The binder covers a patch of a BON domain-containing protein from the Rhizobium/Agrobacterium group, made of two helical stretches and their adjoining loops. The surface is rich in alanine, with larger nonpolar and charged side chains around it.

Target sequence: MVFKLPFSGGSGFEQGNFGHRHAALKSAIASALAYAEDIDASDITVTVVETTIVLEGSVPSQNDMDRAMELAIAIAGAQVHNRLWRQAHH

Starting design, a helical minibinder of 72 residues: QSLKQRKRDFKSMIRNIAEILKANGDENFDFDQFERQFDKDFDEFAKKMGKKKSKAFLLFFINFLKKMILNN

Backbone model:
Amino acid sequence: MVFKLPFSGGSGFEQGNFGHRHAALKSAIASALAYAEDIDASDITVTVVETTIVLEGSVPSQNDMDRAMELAIAIAGAQVHNRLWRQAHH
Amino acid sequence: QSLKQRKRDFKSMIRNIAEILKANGDENFDFDQFERQFDKDFDEFAKKMGKKKSKAFLLFFINFLKKMILNN
């Protein structure tokens, strides 16, 4: 894995650059979730809060939740927060 | 979904993500090179896997996106 630190005006520029890369990661995760045939992602929203990717919304099962989180982590790494909940059976 | 449509969908998503990277002043990563590499890698992968392996194509797509975004 290669760390590219494209410089900017701060000692925390990794965080700032990951902020911009987080916009790309958000789009990448959303695209991958939409493409995945074994995940019902129709009610999932991918958001960025500071430097953290957040999955919000609902899924129909625990398996969908686990798969969505797995996919997001595979793309973005450990900076993924789970705010999904399971849909009720009504 | 045909392999041709799948390739087209992936390329569209890759292009959108690359535009985000370019708009935020990412370093001189060679977008045209990545598109050419995607075409080659996809065609080679597709010869081995066929249409029924959508999970394998998803993993292929994820690995490509990680390289493009993280410069691996």
């Amino acid at each position: 894995m290669v760390f590219k630190l494209p410089f900017s005006g701060g000692s925390g520029f990794e965080q700032g650059n990951f902020g911009h890369r987080h916009a790309a990661l958000k789009s990448a995760i959303a695209s991958a979730l939409a493409y995945a045939e074994d995940i019902d992602a129709s009610d999932i929203t991918v958001t960025v809060v500071e430097t953290t990717i957040v999955l919000e919304g609902s899924v129909p099962s625990q398996n969908d939740m686990d798969r969505a989180m797995e996919l997001a982590i595979a793309i973005a790494g450990a900076q993924v927060h789970n705010r999904l909940w399971r849909q009720a059976h009504h | 979904q045909s392999l041709k449509q799948r390739k087209r969908d992936f390329k569209s998503m890759i292009r959108n993500i690359a535009e985000i990277l370019k708009a935020n002043g990412d370093e001189n990563f060679d977008f045209d090179q990545f598109e050419r590499q995607f075409d080659k890698d996809f065609d080679e992968f597709a010869k081995k896997m066929g249409k029924k392996k959508s999970k394998a194509f998803l993993l292929f797509f994820i690995n490509f996106l990680k390289k493009m975004i993280l410069n691996n």

However plausible, the structures and binding effects described here are computed, not measured. Each variant is made from the baseline, the best design so far, and every swap is in the binder.

## Positions 17 and 62

Q: Does phenylalanine in place of Ile17, with threonine in place of Ile62, enhance binding?

A: No, predicted binding is reduced. In helix 1, Ile17 rests on target Ala24, Ser27 and Ala28, and phenylalanine trades Ser27 for Leu25. In helix 3, threonine keeps target Ile75 but exchanges Leu71 for Ala74. The ring may be too bulky, or the hydroxyl ill suited to nonpolar neighbours; the two effects cannot be separated.

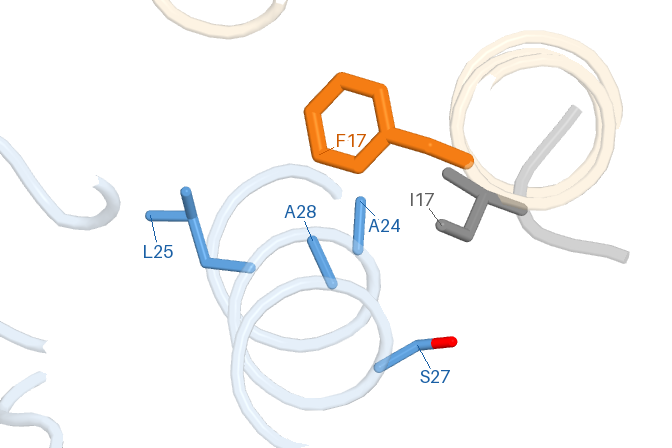
Phenylalanine (orange) in place of Ile17 (gray), with target Ala24, Leu25, Ser27 and Ala28 in blue. These views use one predicted model apiece and draw its polar contacts as dashes; the discussion ignores those that don't recur across predictions.

## Positions 24, 61 and 66

Q: What happens to affinity with glutamine in place of both Asn24 and Lys66, and methionine in place of Phe61?

A: Predicted affinity falls. Gln24 only grazes target His20, while Gln66 preserves the lysine's contacts. Met61 settles against target Ala32 and Tyr35, but the binder shifts, and its Arg6 and Phe10 lose interactions with that tyrosine. The new packing may come at the expense of the old.

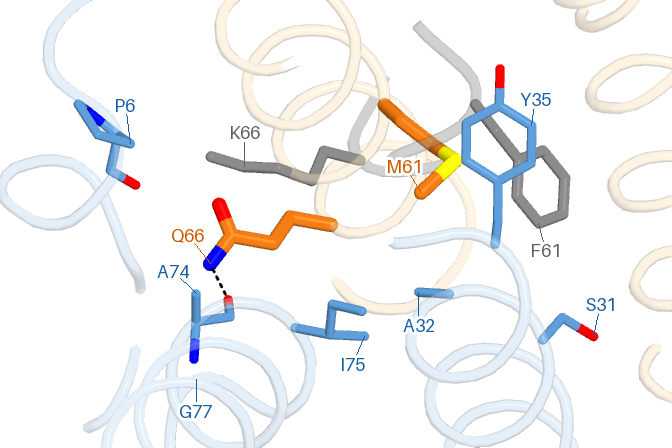
Glutamine in place of Lys66 and methionine in place of Phe61, with target residues including Ala32, Tyr35, Ala74 and Ile75.

## Position 17

Q: Say we put arginine in place of Ile17. Gain, loss, or no real change?

A: A large predicted loss, with no reliable bound arrangement. Isoleucine covers target Ala24 and Ala28, so the likely problem is a long, charged side chain forced against methyl groups that cannot compensate its charge.

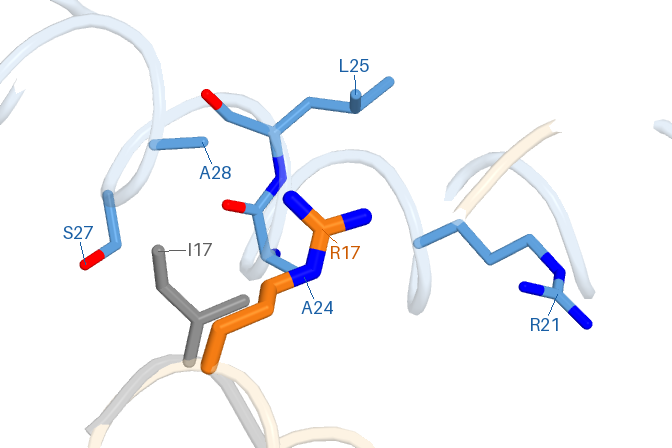
Arginine in place of Ile17, laid onto the baseline's pose, with target Arg21, Ala24, Leu25, Ser27 and Ala28.

## Positions 13 and 61

Q: Does phenylalanine in place of Met13, with leucine in place of Phe61, weaken or strengthen the grip?

A: Neither; the modelled grip is essentially unchanged, and the baseline stays. Phe13 keeps the contact with target Ser31 and adds Tyr35. Position 61, already marginal, now has no lasting contact. Both sites appear to tolerate some nonpolar variation.

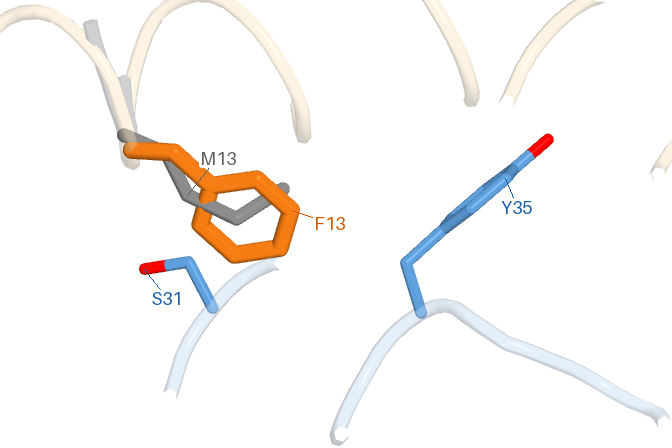
Phenylalanine in place of Met13, with target Ser31 and Tyr35.

## Position 6

Q: Would glycine in place of Arg6 disrupt binding?

A: Yes, predicted binding is severely disrupted, and the binder cannot be placed with confidence. Arg6 lies against target Tyr35 and hydrogen-bonds to it. Glycine removes that side chain, but it also makes the backbone more flexible, so a destabilised helix 1 may be much of the cause.

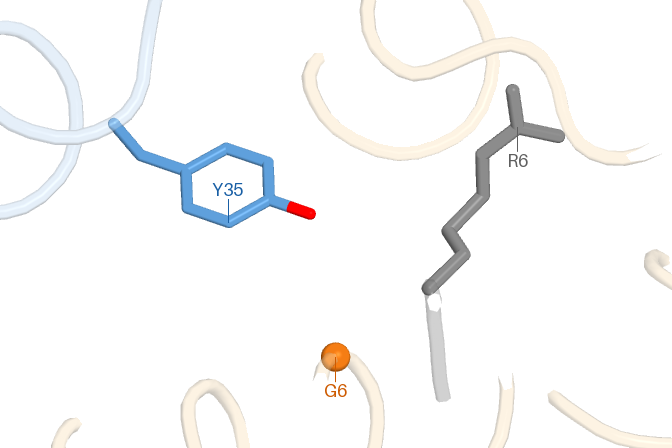
Glycine in place of Arg6, with target Tyr35.

## Positions 58 and 65

Q: Is isoleucine in place of Leu58, with tyrosine in place of Leu65, deleterious to binding?

A: Yes, it is predicted to be. From helix 3, Leu58 spans target Ala32, Tyr35, Ala36 and Leu71, whereas isoleucine reaches only Tyr35 and Ala36. Tyr65 adds target Leu25 and Ile75, but binder Ile69 loses its hold on target Ala24 and Leu25. Shorter reach at 58 and crowding at 65 could each contribute.

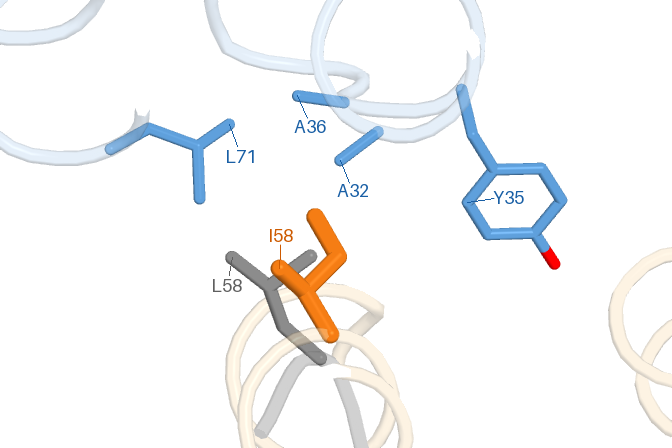
Isoleucine in place of Leu58, with target Ala32, Tyr35, Ala36 and Leu71.

## Position 66

Q: Does leucine in place of Lys66 enhance binding?

A: No, it sharply reduces predicted binding. Lysine lies along target Ala74 and Ile75 and hydrogen-bonds to the Ala74 backbone; leucine retains only the Ile75 contact. The target helix ends here, and its exposed carbonyls probably suit a long, positive side chain better than a branched, oily one.

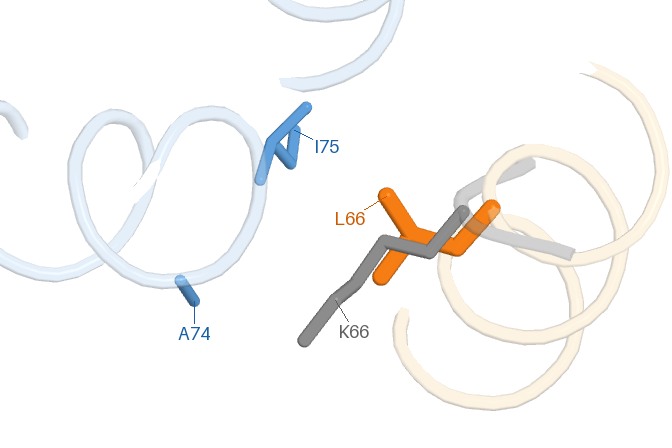
Leucine in place of Lys66, with target Ala74 and Ile75.

## Position 58

Q: What happens to affinity with methionine in place of Leu58?

A: Computed affinity rises, and this variant becomes the baseline. Methionine keeps target Ala32, Tyr35 and Ala36 while releasing Leu71. Binder Asp9 and Met13 now meet Tyr35, with Asp9 taking over the hydrogen bond from Arg6. The flexible, unbranched methionine may let the binder settle better around the tyrosine, even though binder Lys55 loses its salt bridge to target Asp38.

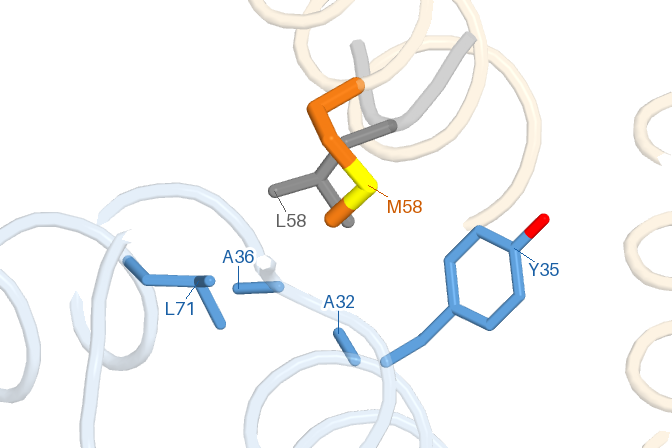
Methionine in place of Leu58, with target Ala32, Tyr35, Ala36 and Leu71.

## Positions 6 and 27

Q: Say we put threonine in place of Arg6 and proline in place of Glu27. Gain, loss, or no real change?

A: No real change is predicted, and neither swap is kept. Position 6 now only brushes target Tyr35 with either side chain, and loop position 27 stays off the interface. New contacts between the binder's C-terminal end and target His20 and Arg21 bring no evident benefit.

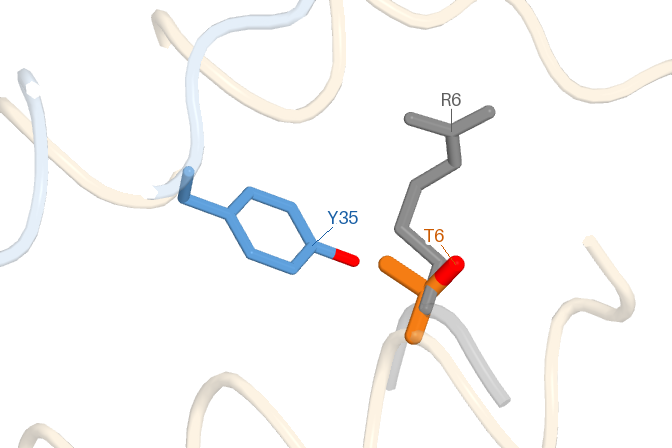
Threonine in place of Arg6, with target Tyr35.

## Positions 26, 55 and 66

Q: Does alanine in place of Asp26, with arginine in place of both Lys55 and Lys66, weaken or strengthen the grip?

A: It strengthens the predicted grip, and all three swaps join the baseline. Loop residue Ala26 skims target His20, Arg55 finds no stable partner, and Arg66 keeps target Ile75 but lacks the Ala74 hydrogen bond in this model. Binder Ile69 gains target Arg21, and binder Asn72 forms a backbone hydrogen bond with His20. These additions may help, but the contacts single out no swap.

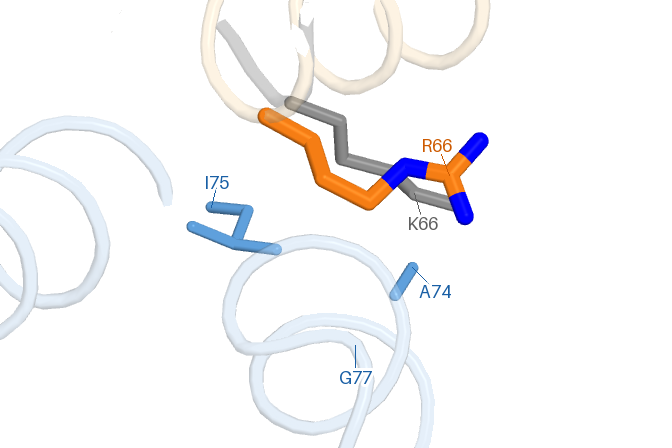
Arginine in place of Lys66, with target Ala74, Ile75 and Gly77.

## Position 17

Q: Would valine in place of Ile17 disrupt binding?

A: No, modelled binding looks undisturbed, and the baseline keeps isoleucine. Valine holds target Ser27 and Ala28 and also touches Ala24. One carbon smaller and similarly branched, it seems to fit this surface equally well.

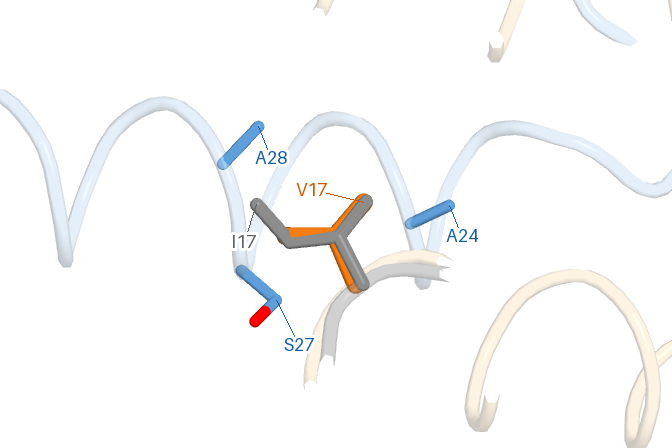
Valine in place of Ile17, with target Ala24, Ser27 and Ala28.

## Position 69

Q: Is threonine in place of Ile69 deleterious to binding?

A: Yes, strongly so in the prediction, which yields no dependable complex. Near the end of helix 3, Ile69 nestles among target Arg21, Ala24 and Leu25 and makes a backbone hydrogen bond with Arg21. The smaller, polar threonine probably weakens a hydrophobic anchor.

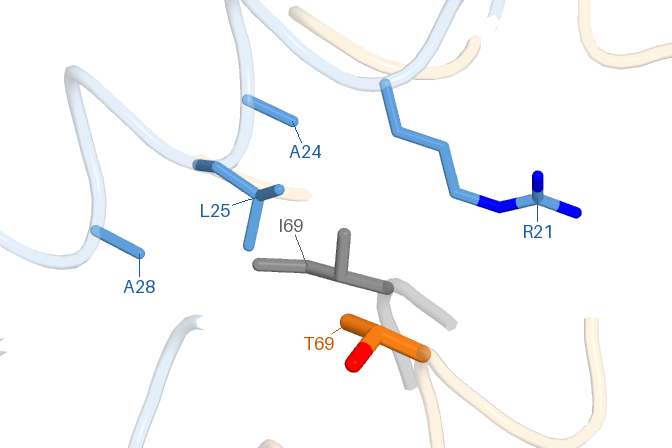
Threonine in place of Ile69, laid onto the baseline's pose, with target Arg21, Ala24, Leu25 and Ala28.

## Positions 24 and 62

Q: Does alanine in place of both Asn24 and Ile62 enhance binding?

A: Yes, it enhances predicted binding, and both swaps are carried forward. Binder Ala24 sits against target His20, which asparagine only grazes in the baseline. Ala62 keeps target Ala74 and Ile75 but gives up Leu71, now reached by binder Met58. Target Glu70 gains a salt bridge with binder Arg55 and contact with Leu59. Less bulk at 62 may let helix 3 seat more closely, though neither swap is tested alone.

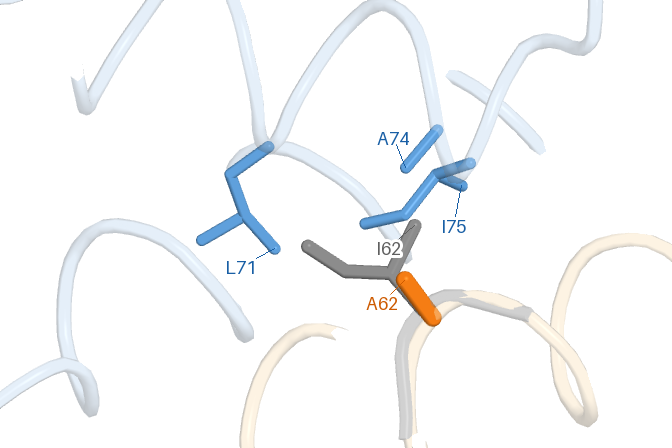
Alanine in place of Ile62, the old binder laid onto the new pose, with target Leu71, Ala74 and Ile75.

## Positions 6, 17 and 61

Q: What happens to affinity with histidine in place of Arg6, phenylalanine in place of Ile17 and glutamate in place of Phe61?

A: Predicted affinity falls steeply, and the binder's placement becomes uncertain. Arg6 and Phe61 have little target contact in the baseline, while Ile17 lies on target Ser27 and Ala28. A ring at 17 is again suspect, but a charge near target Ala32, or poorer packing within the binder, could also be responsible.

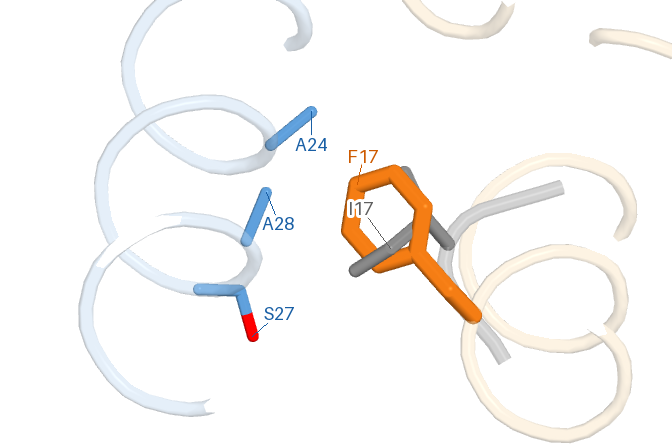
Phenylalanine in place of Ile17, with target Ala24, Ser27 and Ala28.

## Position 70

Q: Say we put alanine in place of Leu70. Gain, loss, or no real change?

A: No real change in computed binding, so the baseline stands. Both residues make a backbone hydrogen bond with target Arg21, which apparently does not require leucine's side chain. Binder Arg66, hydrogen-bonded to target Ala74 in the current baseline, loses that bond at no clear cost.

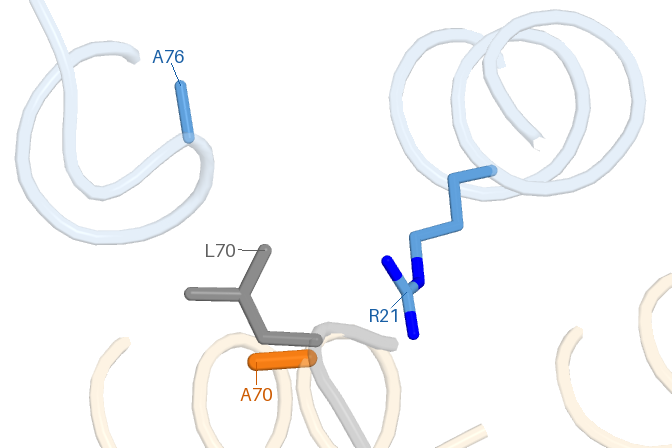
Alanine in place of Leu70, with target Arg21 and Ala76.

## Positions 20 and 47

Q: Does valine in place of Ile20, with arginine in place of Lys47, weaken or strengthen the grip?

A: Neither; the predicted grip is about the same, and the swaps are dropped. Valine still covers target Ala23 and Ala24, and position 47 in helix 2 remains outside the interface. Contacts lost elsewhere, including binder Gln1's hydrogen bond to target Tyr35, seem to matter little.

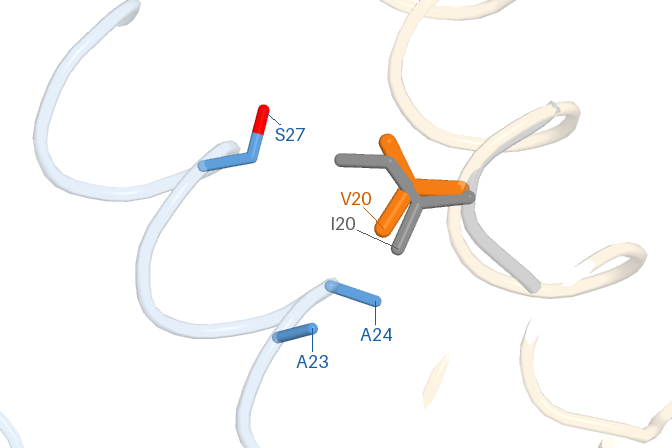
Valine in place of Ile20, the old binder laid onto the new pose, with target Ala23, Ala24 and Ser27.

## What the predictions favor

The best design carries Ala24, Ala26, Arg55, Met58, Ala62 and Arg66. Its interface is confidently modelled, and it is predicted to bind far better than the starting design.

Final sequence: QSLKQRKRDFKSMIRNIAEILKAAGAENFDFDQFERQFDKDFDEFAKKMGKKKSRAFMLFFANFLRKMILNN

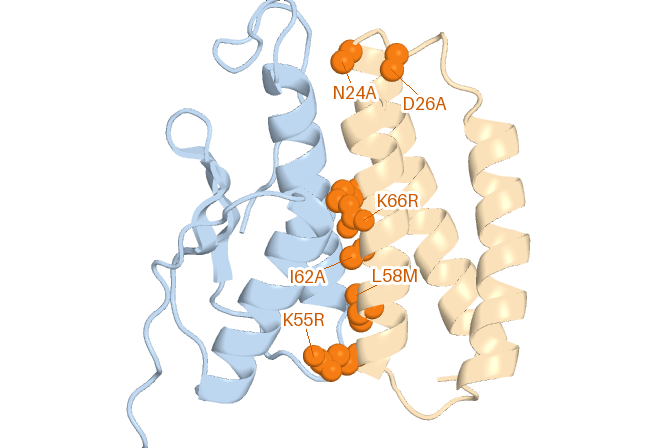
The whole final complex, with the target pale blue, the binder pale orange and side chains that differ from the start as orange spheres.

Along the target's alanine-rich helix, the predictions favor compact, nonpolar binder residues: isoleucine or valine at 17 and 20, and isoleucine at 69. Around target Tyr35, they favor a flexible methionine at binder position 58, supported by Asp9, Phe10 and Met13.

Against the target helix bearing Glu70 and Ile75, they favor a long, positive side chain at binder position 66. Alanine at 62 and arginine at 55 also fit there, as does alanine at 24 beside target His20, though each of these arrives alongside other swaps. Binder positions 27, 47 and 70 tolerate the replacements tried.

The clearest things to avoid in the binder are glycine at 6, arginine at 17, leucine at 66 and threonine at 69. Aromatic rings at 17 or 65, isoleucine at 58 and glutamate at 61 also look unfavorable, but that evidence comes only from combined swaps.